# Designing a minibinder for an archaeal MoaD/ThiS family protein

The target is a MoaD/ThiS family protein from Candidatus Bathyarchaeota archaeon.

Target sequence: MLRVKVVLFGHLREAVGCKELEIENLNITQVNDVIDFLKNKFPNFKEILGKLAPGEAIAILVNNKVALKNAELKNGDEVVLIPPISGG

Starting binder: DKKKFLKEMVKEFKEEEPKSEKEIMKFLRKQYKIARQKGLAELSSLINAFVIAAAKNPSAVDVSDEHLNEIL

The predicted pose of the binder on its target:
């Protein structure tokens, strides 16, 4: 069973109600699985992701290293999710 | 190019050492503007990621060609 720490920035903190949480789940193997878990548990998080404009994306760090959504996760990993910042 | 931009951005972050959230946001807005002027607006999410990583631990930020090739 993987245990992953998730750290949230910006509006994502408000959508989830905390700055960080731990997820313990057998079905988590990639960052995408963490994102899907959060979408299913927190409707406001799902809403934020559904409202992303074309070309906007959630930025991802795994253990302080820049990562893509398909990055594989190991037990004890830290995933940081960063929302788009308005451009301009 | 993309790799050159990201390497230079991280170097500038380390030299300026922005500390507060306000200073980090100002740095980000500057980088978005430069990226847009260079036709690199697609890097906005990676700009966010590298700046936040550098803010947390500047010495551990990986801008090697090997890593950049993986994420670009």
């Amino acid at each position: 069973m993987l245990r992953v720490k998730v750290v949230l920035f910006g509006h994502l903190r408000e959508a989830v109600g905390c700055k960080e949480l731990e997820i313990e789940n057998l079905n988590i193997t990639q960052v995408n699985d963490v994102i899907d878990f959060l979408k299913n548990k927190f409707p406001n998080f799902k809403e934020i992701l559904g409202k992303l404009a074309p070309g906007e994306a959630i930025a991802i760090l795994v253990n302080n290293k820049v990562a893509l959504k398909n990055a594989e996760l190991k037990n004890g990993d830290e995933v940081v999710l960063i929302p788009p910042i308005s451009g301009g | 190019d993309k790799k050159k931009f990201l390497k230079e951005m991280v170097k500038e972050f380390k030299e300026e050492e922005p500390k507060s959230e306000k200073e980090i946001m100002k740095f980000l807005r500057k980088q978005y503007k430069i990226a847009r002027q260079k036709g690199l607006a697609e890097l906005s999410s990676l700009i966010n990621a590298f700046v936040i990583a550098a803010a947390k631990n500047p010495s551990a930020v990986d801008v090697s060609d090997e890593h950049l090739n993986e994420i670009l």

All structures and binding effects described here are predicted by computer rather than measured in a laboratory.

## Candidate 1

Q: The starting binder is the first template, the design to beat. Its S45, in helix 3, rests against target A57. What does the swap S45D do?

A: Predicted affinity decreases, so the swap is dropped. D45 only grazes A57, and binder contacts with target I85, E78 and K65 are lost elsewhere. A charged carboxylate probably sits poorly against alanine's methyl group.

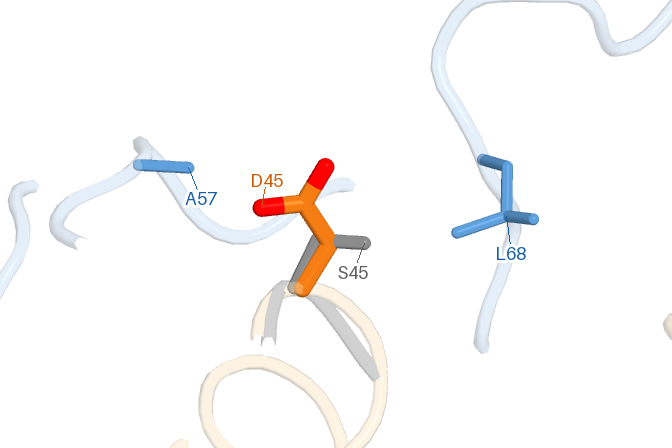
S45D near target A57 and L68, with the old side chain gray, the new one orange and target residues blue. Dashes in these pictures mark polar contacts in a single prediction; a bond that most other predictions lack is treated as absent in the text.

## Candidate 2

Q: Binder loop residue N57 brushes target N64, while I71 in helix 4 packs against target V66 and L68. How does N57S/I71G fare?

A: It comes out behind in the prediction. Neither new residue holds a contact, and the binder shifts, gaining hydrogen bonds to target I85's backbone but losing one to N64. Removing I71's hydrophobic side chain is a plausible cause, though the swaps are not separated.

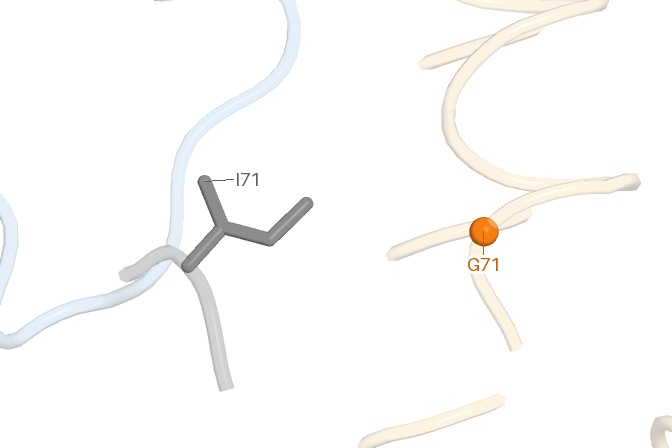
I71G, with no target residue close enough to draw.

## Candidate 3

Q: Binder F50, in helix 3, lies against target V66. What follows from F50I?

A: Predicted affinity falls. I50 hardly reaches V66, and packing on target L61 and K65 is lost elsewhere. The shorter, branched side chain apparently cannot cover the same surface as the ring.

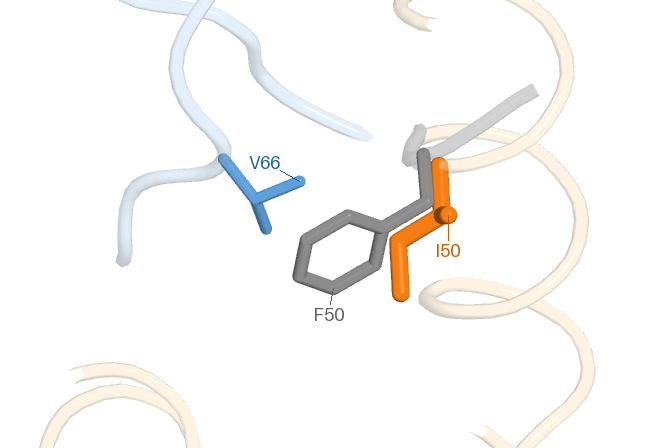
F50I beside target V66.

## Candidate 4

Q: Binder I52, in helix 3, contacts target F9, L61 and I82. What about I52F?

A: The prediction is about level, and the template keeps I52. F52 retains F9 and I82 and trades L61 for I85, suggesting that this hydrophobic patch accepts either shape.

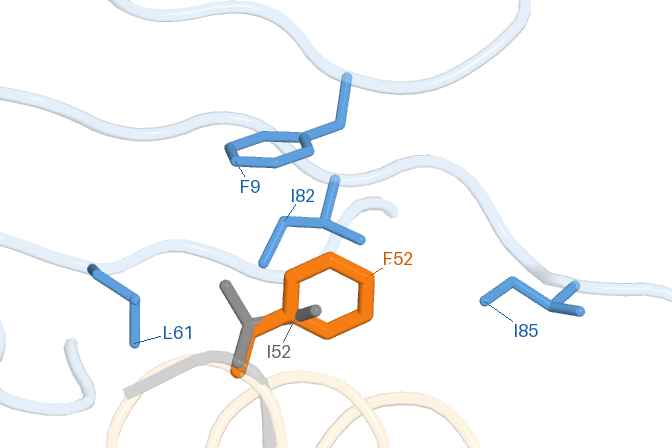
I52F among target F9, L61, I82 and I85.

## Candidate 5

Q: Binder R36, in helix 2, has no lasting target contact, and F50 covers target V66. What happens with R36H/F50M?

A: Predicted affinity decreases sharply. No reliable binding arrangement emerges, so contacts cannot explain the result. Losing the ring may contribute, as in candidate 3, but R36H could matter too.

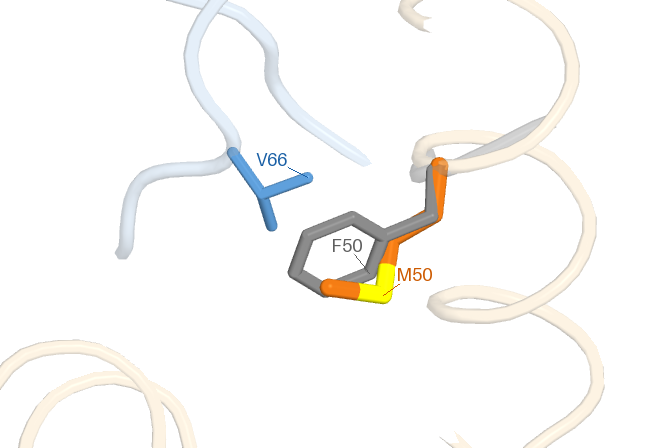
F50M beside target V66.

## Candidate 6

Q: In the binder's helix 3, S45 meets target A57 and A49 meets target V66. How does S45M/A49I compare with the template?

A: It comes out far behind in the prediction, with no dependable placement on the target. Both swaps add bulk, and either might hold the helix away from the surface.

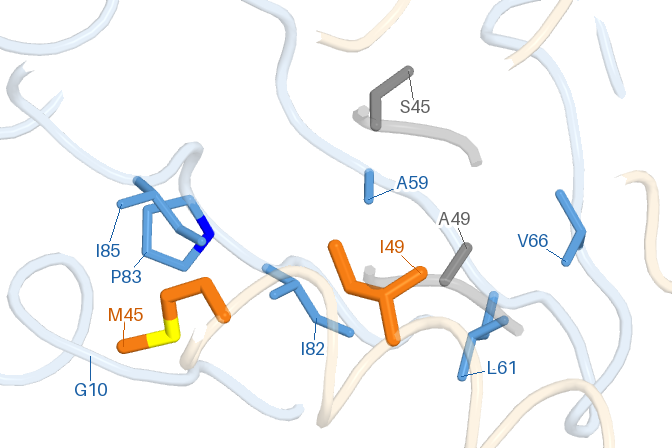
S45M/A49I with target residues including A59, L61, V66 and I82.

## Candidate 7

Q: Binder D1, at the N-terminus, makes no steady target contact, and L28 in helix 2 lightly touches target I85. What does D1S/L28I do?

A: Predicted affinity increases, and this becomes the template. S1 stays free of the target, and I28 still only skims I85. Elsewhere, binder D62 gains packing on target K65 while binder I52 loses target L61. These contacts do not explain the gain, and neither swap can be credited alone.

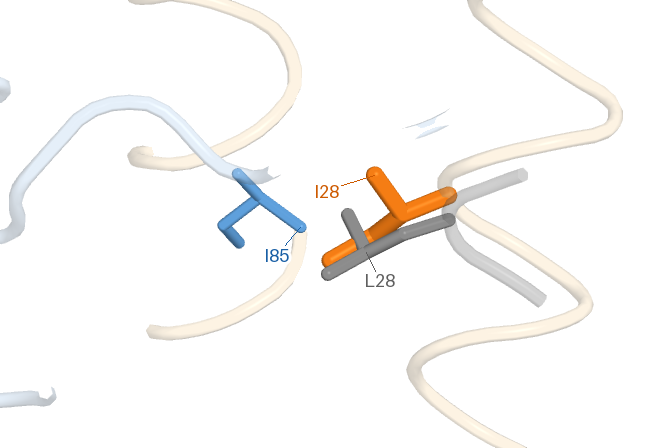
L28I beside target I85.

## Candidate 8

Q: The template's F50 still packs against target V66. What is the effect of F50Q?

A: The candidate comes out behind in the prediction. Q50 does reach V66, but a polar amide is probably a poorer partner for valine than an aromatic ring.

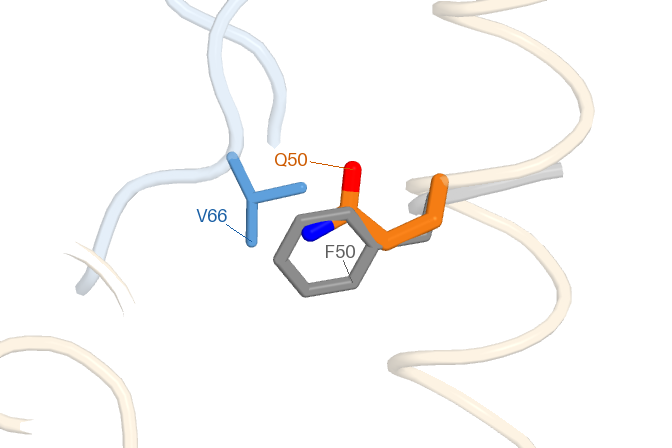
F50Q beside target V66.

## Candidate 9

Q: Binder I71 sits against target V66 and L68. How does I71F fare?

A: Predicted affinity drops steeply. F71 keeps both partners and adds target A67, but binder D62 loses its packing and salt bridge with target K65, and binder H67 stops packing on V66. The larger ring seems to disturb its neighbors' fit.

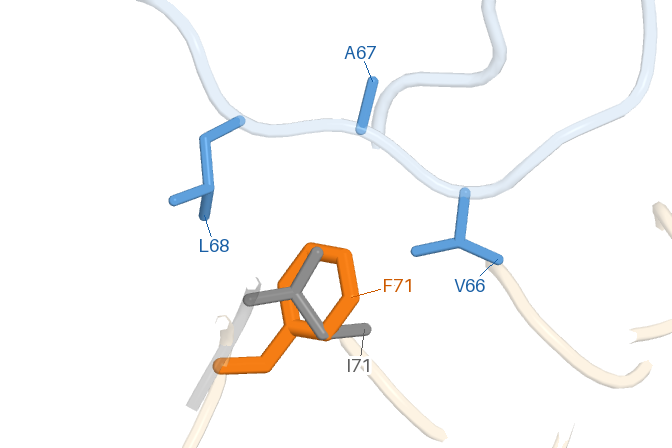
F71 replacing I71 near target V66, A67 and L68.

## Candidate 10

Q: In the binder's helix 3, L46 grazes target V66 and F50 packs against it. What comes of L46P/F50L?

A: Predicted affinity decreases. L50 still meets V66, but P46 holds no contact. Binder N48 gains contacts with target A59 and P83, while packing on target A57 and L68 disappears. Proline may distort the helix, and the missing ring may add to the cost.

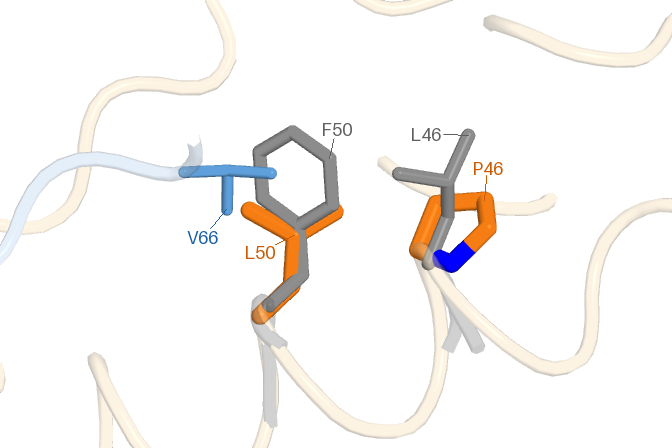
L46P/F50L near target V66.

## Candidate 11

Q: Binder K56, in helix 3, leans on target N64 in the current template. What does K56R change?

A: It comes out ahead in the prediction, and R56 joins S1 and I28 in the template. R56 hydrogen-bonds to N64 and forms a salt bridge with target E78. Arginine's broad guanidinium group likely serves both partners at once more easily than lysine's single amine.

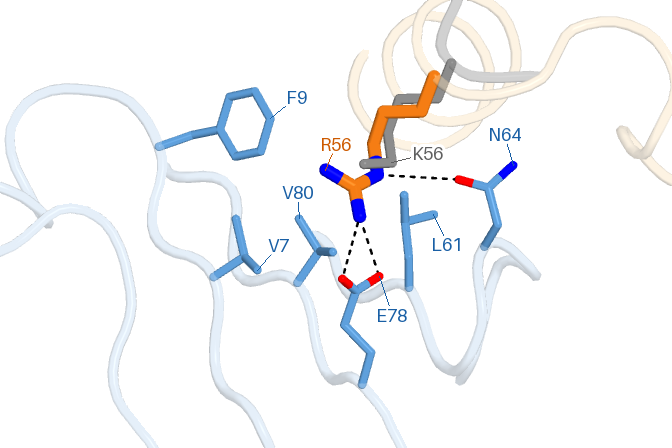
K56R with target residues including N64 and E78.

## Candidate 12

Q: Binder A49 touches target V66, and binder I71 touches both V66 and L68. What happens with A49F/I71R?

A: Predicted affinity decreases greatly, and the binder cannot be placed with confidence. Crowding at position 49 or a charge against the hydrophobic patch at position 71 could each be responsible.

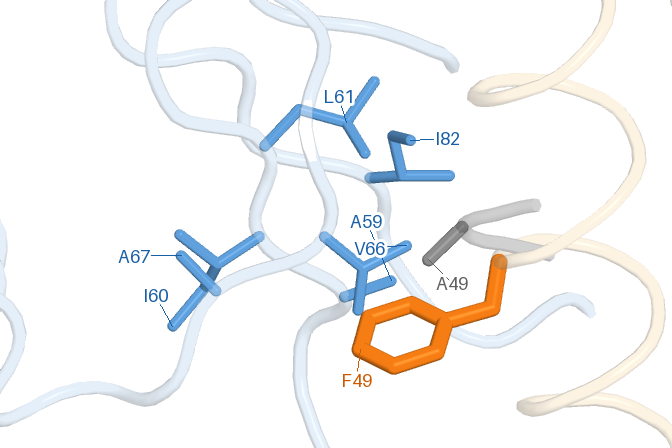
A49F with target residues including A59, L61 and V66.

## Candidate 13

Q: Binder M25, in helix 2, packs against target I85, and F50 against target V66. How does M25R/F50Q do?

A: It falls behind in the prediction. R25 makes only glancing contact with I85, Q50 keeps V66, and binder N48 gains a hydrogen bond to target P83's backbone. F50Q is unfavorable alone, so the share due to M25R is unclear.

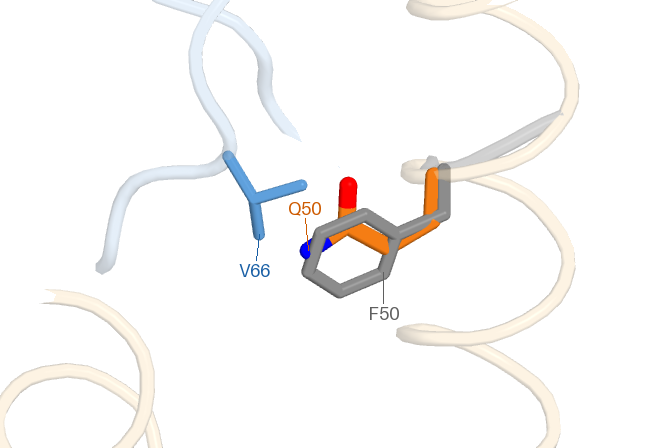
F50Q next to target V66.

## Candidate 14

Q: Binder N48, in helix 3, rests on target I85. What does N48T bring?

A: Predicted affinity is essentially unchanged, so N48 stays. T48 packs against target A59 and I82 instead, while binder R29 picks up I85. The exchanged contacts appear to be of similar worth.

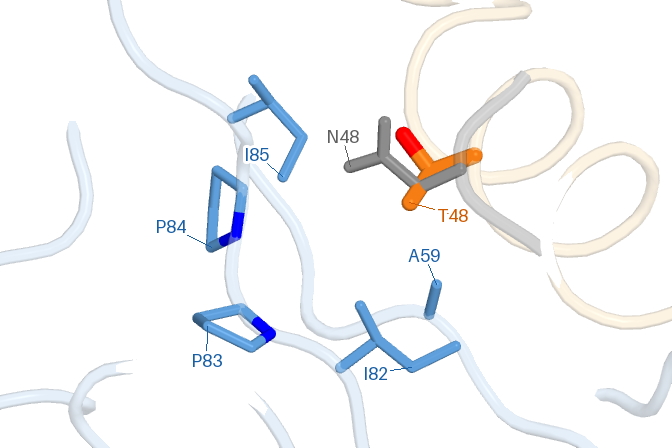
N48T near target A59, I82, P83, P84 and I85.

## Candidate 15

Q: Binder A49 sits against target V66, and binder R56 bonds with target N64 and E78. What follows from A49L/R56T?

A: The candidate lands far behind in the prediction, without a trustworthy bound structure. Threonine is uncharged and cannot replace the salt bridge, and leucine may crowd position 49. Their effects cannot be told apart.

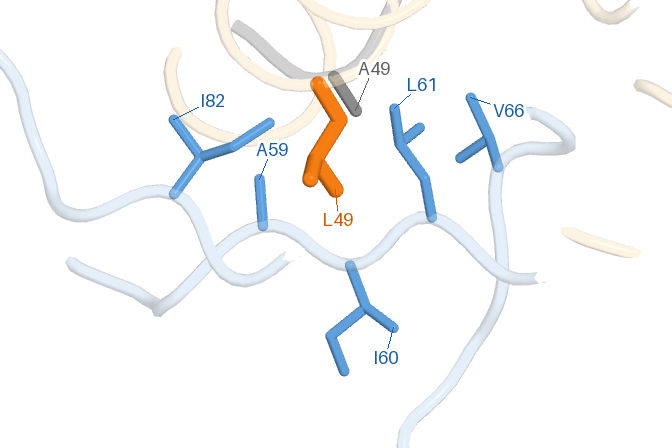
A49L with target A59, I60, L61, V66 and I82.

## Candidate 16

Q: Binder L46 makes only light contact with target V66. How does L46I compare?

A: The two are about even in the prediction, and L46 is kept. I46 has no steady target contact, which suggests that the light touch contributes little.

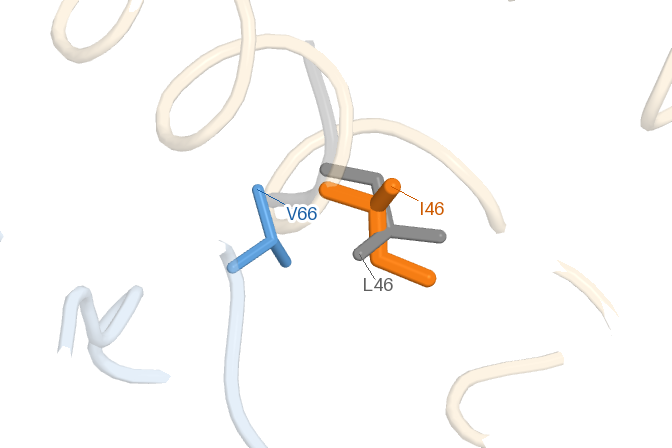
L46I near target V66.

## Candidate 17

Q: Binder I34, in helix 2, has no lasting contact with the target. What does I34L do?

A: Predicted affinity holds roughly steady, and the template stands. L34 also stays off the target, as might be expected of so mild a swap. Binder R36 gains packing on target G88 without evident benefit.

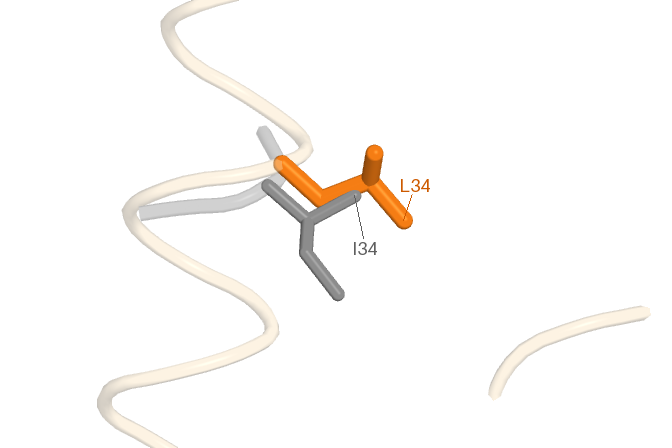
I34L, with no target residue close enough to draw.

## What the target wants from a binder

The best design is candidate 11, which carries D1S/L28I/K56R and comes out far ahead of the starting binder in the prediction.

Final binder: SKKKFLKEMVKEFKEEEPKSEKEIMKFIRKQYKIARQKGLAELSSLINAFVIAAARNPSAVDVSDEHLNEIL

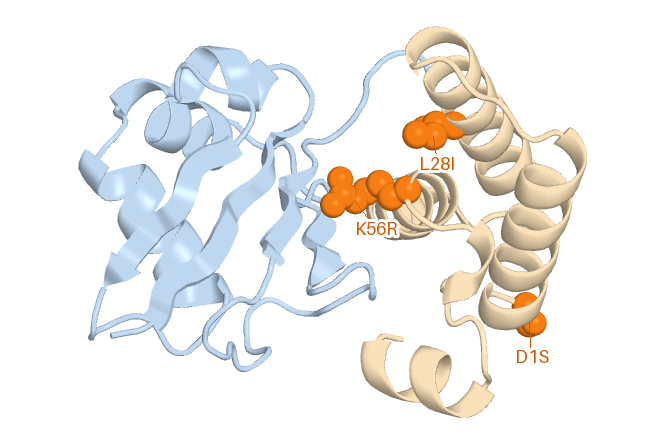
The final complex, with the target pale blue, the binder pale orange and the side chains that differ from the start as orange spheres.

The predictions favor a closely fitted hydrophobic core centered on the binder's helix 3. Position 52 takes isoleucine or phenylalanine against target F9 and I82, with A53 beside it on target L61. Around target V66, they favor aromatic F50, aliphatic I71 and small A49. Every candidate that enlarges A49 falls far behind, although each carries a second swap. In helix 2, M25, I28 and Y32 cover target I85, though the benefit of I28 is seen only together with S1.

Polar contacts complete the modelled interface. Arginine is preferred at binder position 56, where it engages target N64 and E78. Binder D62 pairs with target K65, and binder H67 and R29 hydrogen-bond to the backbones of target V66 and S86, respectively. Binder positions 34, 46 and 48 tolerate the conservative swaps tried.

The predictions argue against aspartate at binder position 45, replacing the ring at 50 and adding a ring at 71. Less certainly, because the swaps come in pairs, they also discourage bulk at 49, proline at 46, threonine at 56, and glycine or arginine at 71.